Interviewer: The target is the archaeal CRISPR-associated endonuclease Cas2: MLVYLYDLKSSVKDYNRLKRNFYYHLNKNGYNQYFWKTKSVLVAPDEMERALDGFFKDFNKFVVAYKIHTDSIEEME

The starting nanobody, numbered sequentially, is: QVQLVESVGGLVQPGDSLRLSCAASGPISNIDFTAWFRQVPGKEREFVSHIRSDGSTNYADSVEGRFTISRDSAKRTVYLQMNTLAPEDTAAYYCAAHIIERSGRRITSTSFSWGQGTLVTVSS

Co-folded model of the target and the binder:
């Protein structure tokens, strides 16, 4: 499975507009279905890798993203 | 495991409507959402629409207002109603079930189960 961790660069000009645009496109691609517990974490099947990589690459001037390949993810108490 | 069987597609004229169905069998309680994707030859598969187990829906911009996703839980079937079809809607349409397996607070598996694909052709 894939875990994407991302953070929005809050110091950029027009931050609120860029944030709205980012989430608009994330939602319209259906990637909001992969949110796990918070908006900063996506958990997705391996077959989504190419699509999600392309999406985050398109936003790389505004978004810092990390991709983790793992067998599981667990919420701490 | 979860198996999906799609309805037959078709050849239609611009402006026509068509309804696709996706019937599920197996352990459907593990499905957290069902989605439709489509693929034009030479292009990557794209998201069309999804419906969550709670009934909430989402649509790609290209189909919003024209397509409607719905579910009949008694028949274990998800539908895609496609209205006002245009030549750019010509594609192979795939239904997919997103399956999550859990052990307590741990996600141990995420996967898709895919339908066989159905061709929809809108004549130009």

Designer: Every structure and effect described here is computed, not measured.

Interviewer: What consequence do the binder substitutions I107V and S111N have for binding?

Designer: Predicted binding is essentially unchanged, so the starting design remains the incumbent. In CDR3, the shorter valine loses side-chain contact with target I73 but keeps their backbone hydrogen bond and still packs against target M1 and W36. Position 111 only grazes target P45, before and after.

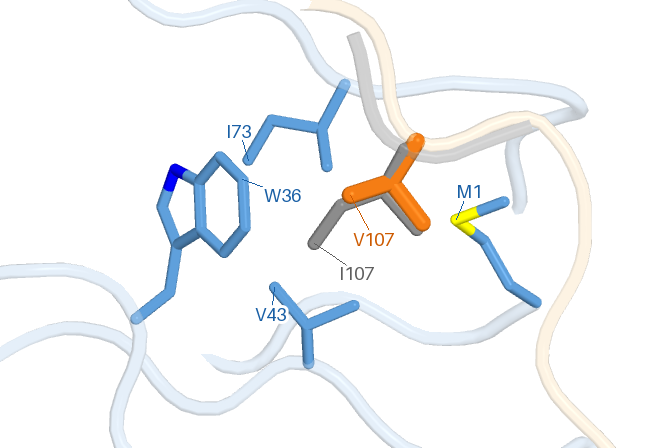
I107V beside target M1, W36, V43 and I73, with the old side chain gray, the new one orange and target residues blue. Here and below, any dashes link polar atoms that lie close in one sampled model; the discussion ignores those that don't recur across predictions.

Interviewer: Do H98E and R106Y make the binder less effective?

Designer: Yes, much less in the prediction, so both are dropped. In CDR3, H98 lies against target Y34 and P45, while R106 touches target S72 and forms a salt bridge with E74. The variant has no reliable pose. Losing a positive charge and adding a negative one may suit this acidic region poorly.

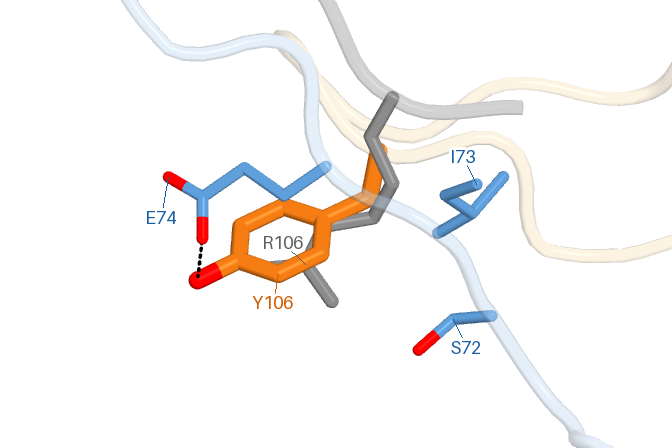
R106Y with target S72, I73 and E74.

Interviewer: Are Y59S and F112I likely to hurt the interaction?

Designer: Yes, they are predicted to hurt, and the incumbent stays. Y59 in CDR2 hardly reaches target K28, whereas F112 in CDR3 rests against target Y34, P45, E47 and M48. Losing that broad ring is a plausible cause, but the pair is not separated and the new pose is uncertain.

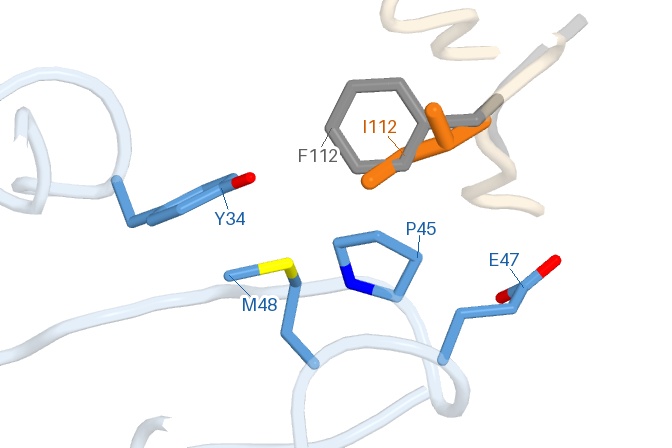
F112I with target Y34, P45, E47 and M48.

Interviewer: After N58S and R105K, does the binder attach better?

Designer: No, it is predicted to attach less well, and neither is kept. In CDR2, serine loses the hydrogen bond from N58 to the backbone of target N27. In CDR3, R105 packs against target E75 and E77, with a salt bridge and a backbone hydrogen bond to E75. Lysine manages only a salt bridge to E77. Either loss could matter.

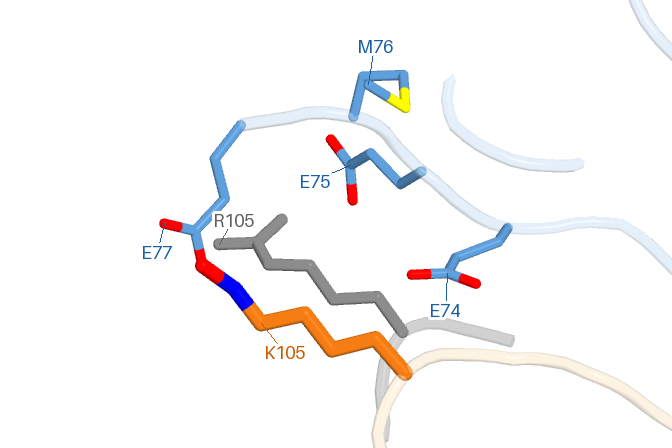
R105K with target E74, E75, M76 and E77.

Interviewer: Does the variant with F33Y and N58S hold on more tightly?

Designer: Seemingly not; its predicted grip loosens greatly, and it is discarded. Binder F33, in CDR1, packs against target Q33 and Y34, and there may be no room for an added hydroxyl. However, N58 also changes, and no dependable pose emerges to check that idea.

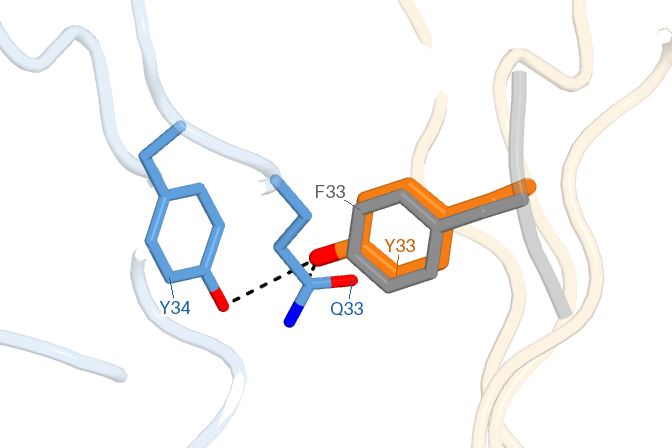
F33Y with target Q33 and Y34.

Interviewer: True or false: F33A with F112Y strengthens binding.

Designer: True, predicted binding improves, making this the incumbent. Alanine still touches target Q33 but gives up Y34. Tyrosine keeps the phenylalanine's packing and adds hydrogen bonds to both of those target residues. Meanwhile, binder H50 and N58 lose their hydrogen bonds to target Q33 and N27, respectively. Shrinking binder residue 33 may let its neighbours settle better, though this trial cannot divide the credit.

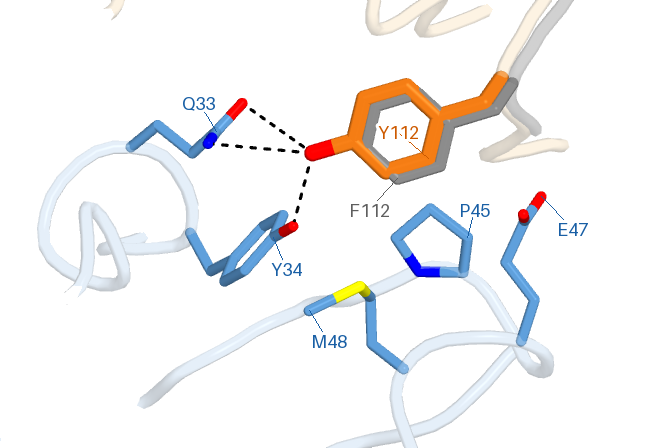
F112Y with target Q33, Y34, P45, E47 and M48.

Interviewer: What does R106N do to binding?

Designer: Predicted binding becomes far weaker, so arginine stays. The short, neutral asparagine still touches target E74 but loses the salt bridge and the contact with S72. Binder R105 also loses its backbone bond to target E75, and binder I107 its packing on target I73. I infer that R106 helps hold this whole stretch of CDR3 in place.

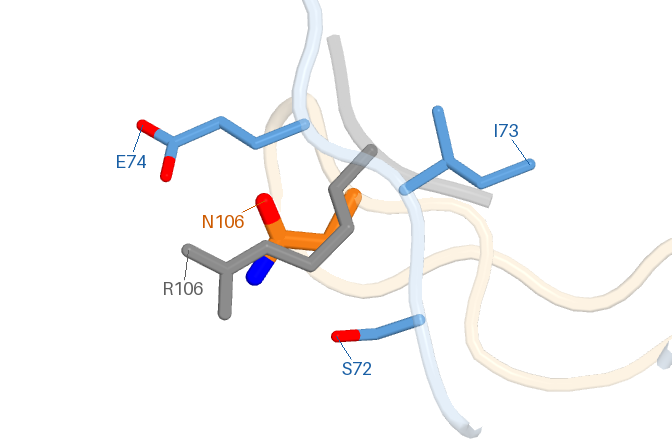
R106N with target S72, I73 and E74.

Interviewer: Do R52L and Y59H leave the binder less effective?

Designer: No, it is predicted to be more effective, and both CDR2 substitutions enter the incumbent. By now R52 only packs against target Q33, which leucine does without carrying a charge. Residue 59 goes from grazing target K28 to hydrogen bonding with it through the binder's backbone. Binder H50 gains a hydrogen bond to target N32, although binder R105 loses a salt bridge to target E77. CDR2 may be better seated, through either substitution or both.

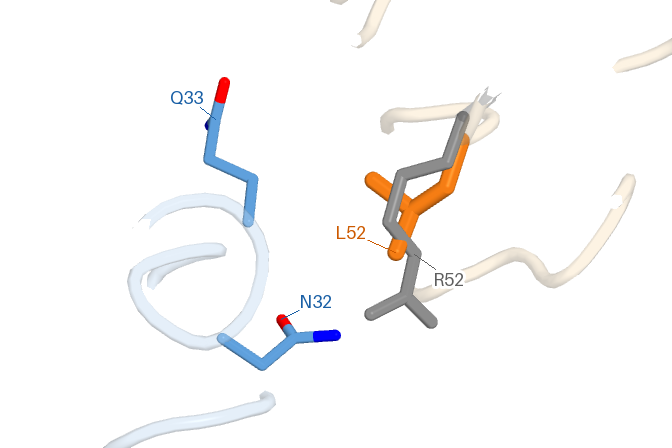
R52L with target N32 and Q33.

Interviewer: Would R106Y together with Y112I hurt the interaction?

Designer: Yes, severely according to the prediction, so they are left behind. Y106 offers target E74 a hydrogen bond in place of a salt bridge, and binder R105 switches its bridge from target E75 to E74. I112 still packs against target P45, E47 and M48 but loses Q33 and Y34. Framework R45 also loses its salt bridge to target E47, so the disturbance spans both patches.

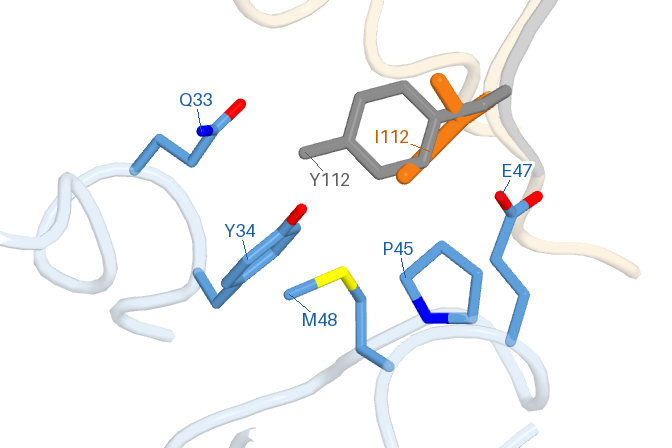
Y112I with target Q33, Y34, P45, E47 and M48.

Interviewer: Does the binder attach better with R106H and I107Y?

Designer: No, predicted attachment is weaker, and the incumbent stands. Histidine touches target E74 without a salt bridge. Y107 keeps the backbone bond to target I73 and adds a hydrogen bond to E75, but of the isoleucine's packing partners, target M1, W36, V43 and I73, only W36 remains. Binder R45 and R105 lose salt bridges too. The new bond apparently cannot repay these losses.

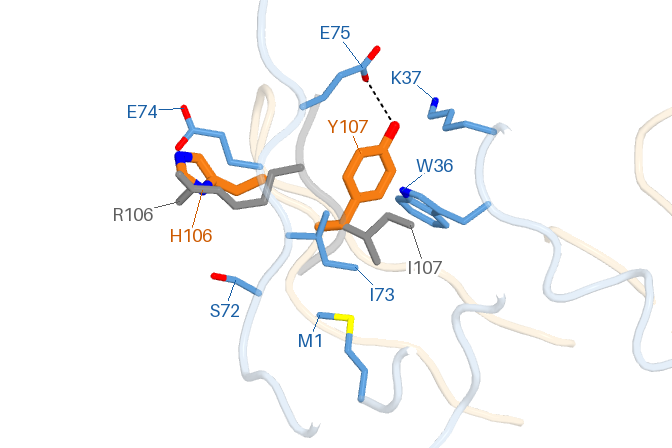
I107Y and R106H with target M1, W36, K37 and S72 through E75.

Interviewer: Does the L52F variant grip more tightly?

Designer: Seemingly not; the predicted grip is far looser, so leucine stays. L52 sits against target Q33, and with phenylalanine the binder cannot be placed with confidence. Since arginine and leucine both fit, a rigid ring may simply be the wrong shape here.

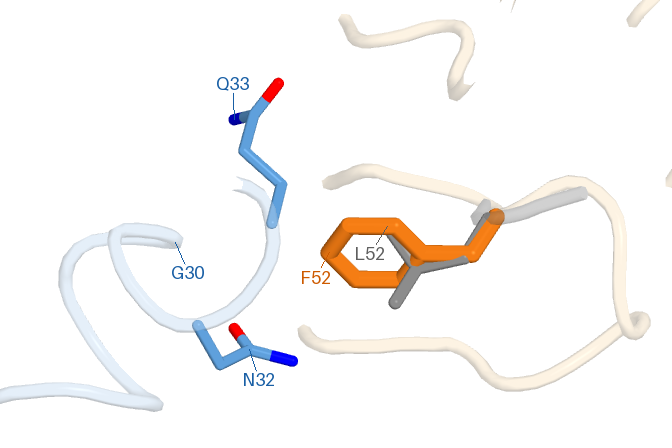
L52F laid onto the earlier design's pose, with target G30, N32 and Q33.

Interviewer: True or false: T110M strengthens binding.

Designer: False; predicted binding weakens, and threonine is retained. In CDR3, T110 touches target P45 and hydrogen bonds to the backbone of target A44. Methionine packs against target V43, A44 and P45 but loses that bond. Binder A33 and Y112 also lose packing on target Q33 and Y34, respectively, suggesting that the longer side chain displaces its neighbours.

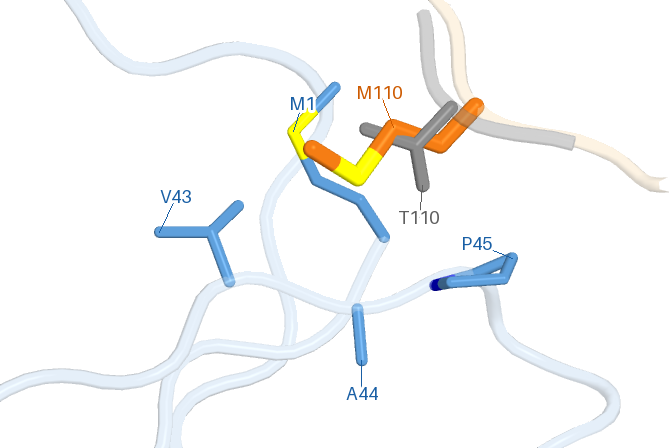
T110M with target M1, V43, A44 and P45.

Interviewer: What effect does S111Y have on binding?

Designer: Predicted binding becomes stronger, and this is the new incumbent. Tyrosine, like serine, only brushes target P45, so its own contacts do not explain the gain. Binder R105 recovers its salt bridge to target E77 and binder T110 now packs against target A44, which hints at an indirect effect on the loop's shape.

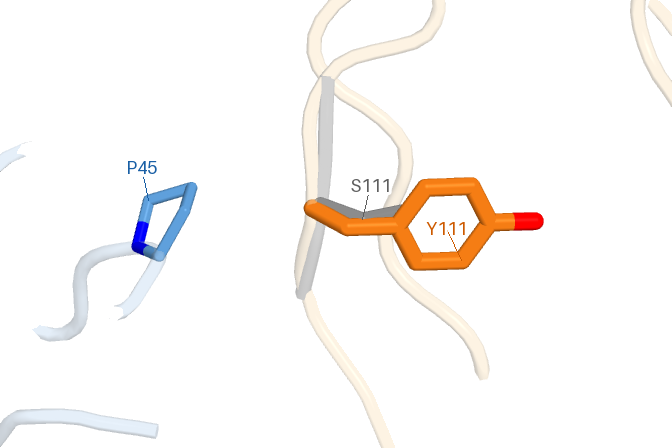
S111Y with target P45.

Interviewer: Do H59D and Y112K render the binder less effective?

Designer: Yes, far less in the prediction, and neither is adopted. H59 bonds to target K28 through its backbone, while Y112 spreads its ring across target Y34, P45, E47 and M48. A flexible, charged lysine probably replaces that ring poorly, even with acidic E47 nearby. With two substitutions and no trustworthy pose, the cause stays uncertain.

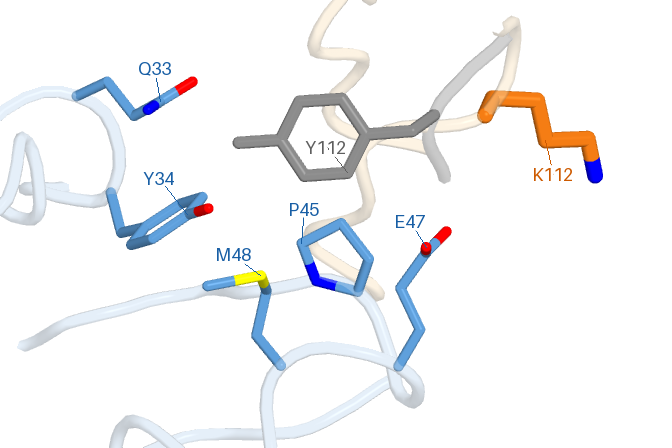
Y112K laid onto the earlier design's pose, with target Q33, Y34, P45, E47 and M48.

Interviewer: Is Y112H likely to harm the interaction?

Designer: Yes, the predicted harm is large, so tyrosine stays. Histidine keeps no consistent contact with the target. Binder R105 loses its salt bridge to target E75, and binder R106 and I107 lose packing on target E74 and M1, despite new contacts elsewhere. A smaller, more polar ring seems unable to anchor the loop.

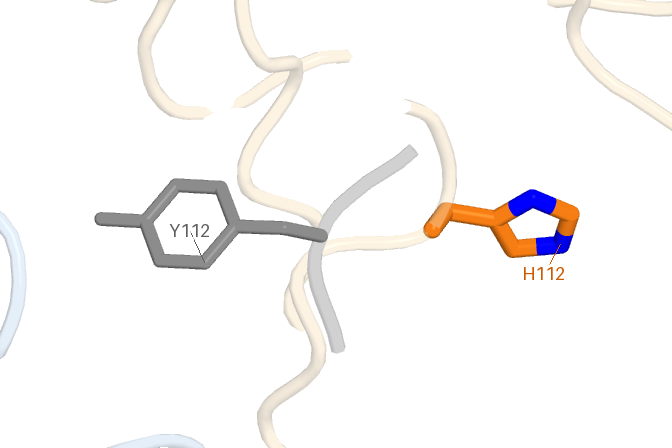
Y112H, with the old binder laid onto the new pose and no target residue close enough to draw.

Interviewer: After Y112F, does the binder attach better?

Designer: No, predicted attachment is about as before, and the incumbent is unchanged. Phenylalanine gives up the hydrogen bonds to target Q33 and Y34 but preserves all the packing. The ring therefore seems to matter more than the hydroxyl. That hints that F33A contributed to the earlier gain, although the surrounding sequence has since changed.

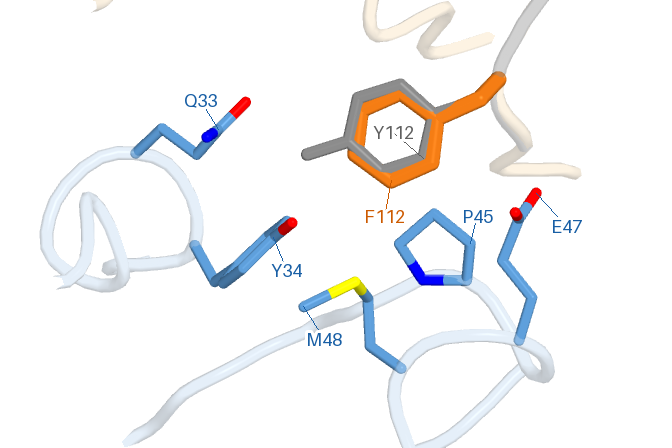
Y112F with target Q33, Y34, P45, E47 and M48.

Interviewer: Which design is best overall?

Designer: The one carrying F33A, R52L, Y59H, S111Y and F112Y. It has a confidently modelled interface and is predicted to bind far better than the start: QVQLVESVGGLVQPGDSLRLSCAASGPISNIDATAWFRQVPGKEREFVSHILSDGSTNHADSVEGRFTISRDSAKRTVYLQMNTLAPEDTAAYYCAAHIIERSGRRITSTYYSWGQGTLVTVSS

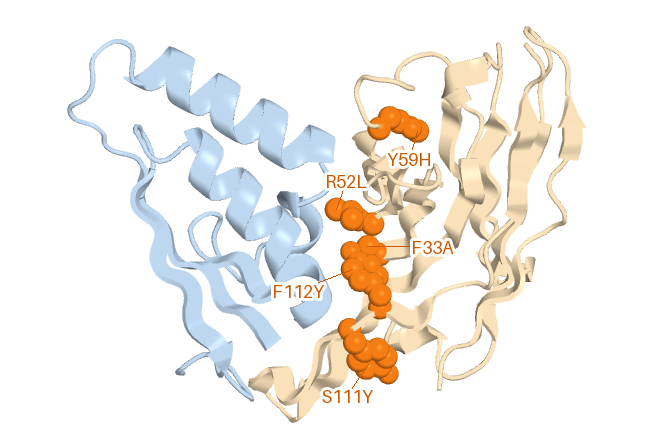
The final complex, with the target pale blue, the binder pale orange and side chains that differ from the start as orange spheres.

Interviewer: What does this target want from a binder?

Designer: The predictions favor tyrosine or phenylalanine at binder 112, covering target Y34, P45, E47 and M48. They favor arginines at binder 105 and 106 against target E74, E75 and E77. Beside them, an aliphatic residue at 107 packs against target M1 and W36 and bonds to I73 through the backbone. Threonine suits binder 110, and tyrosine at 111 seems to help indirectly.

Near target Q33, the preferred design has alanine at binder 33 and leucine at 52, with histidine at 59 beside target K28, though each arrives as part of a pair. Framework F47, D61 and E64 also meet target K28, and W114 meets target E47, but these binder positions are untested.

The predictions argue against removing the charge at binder 106, putting histidine or a nonaromatic residue at 112, and crowding 52 with phenylalanine or 110 with methionine.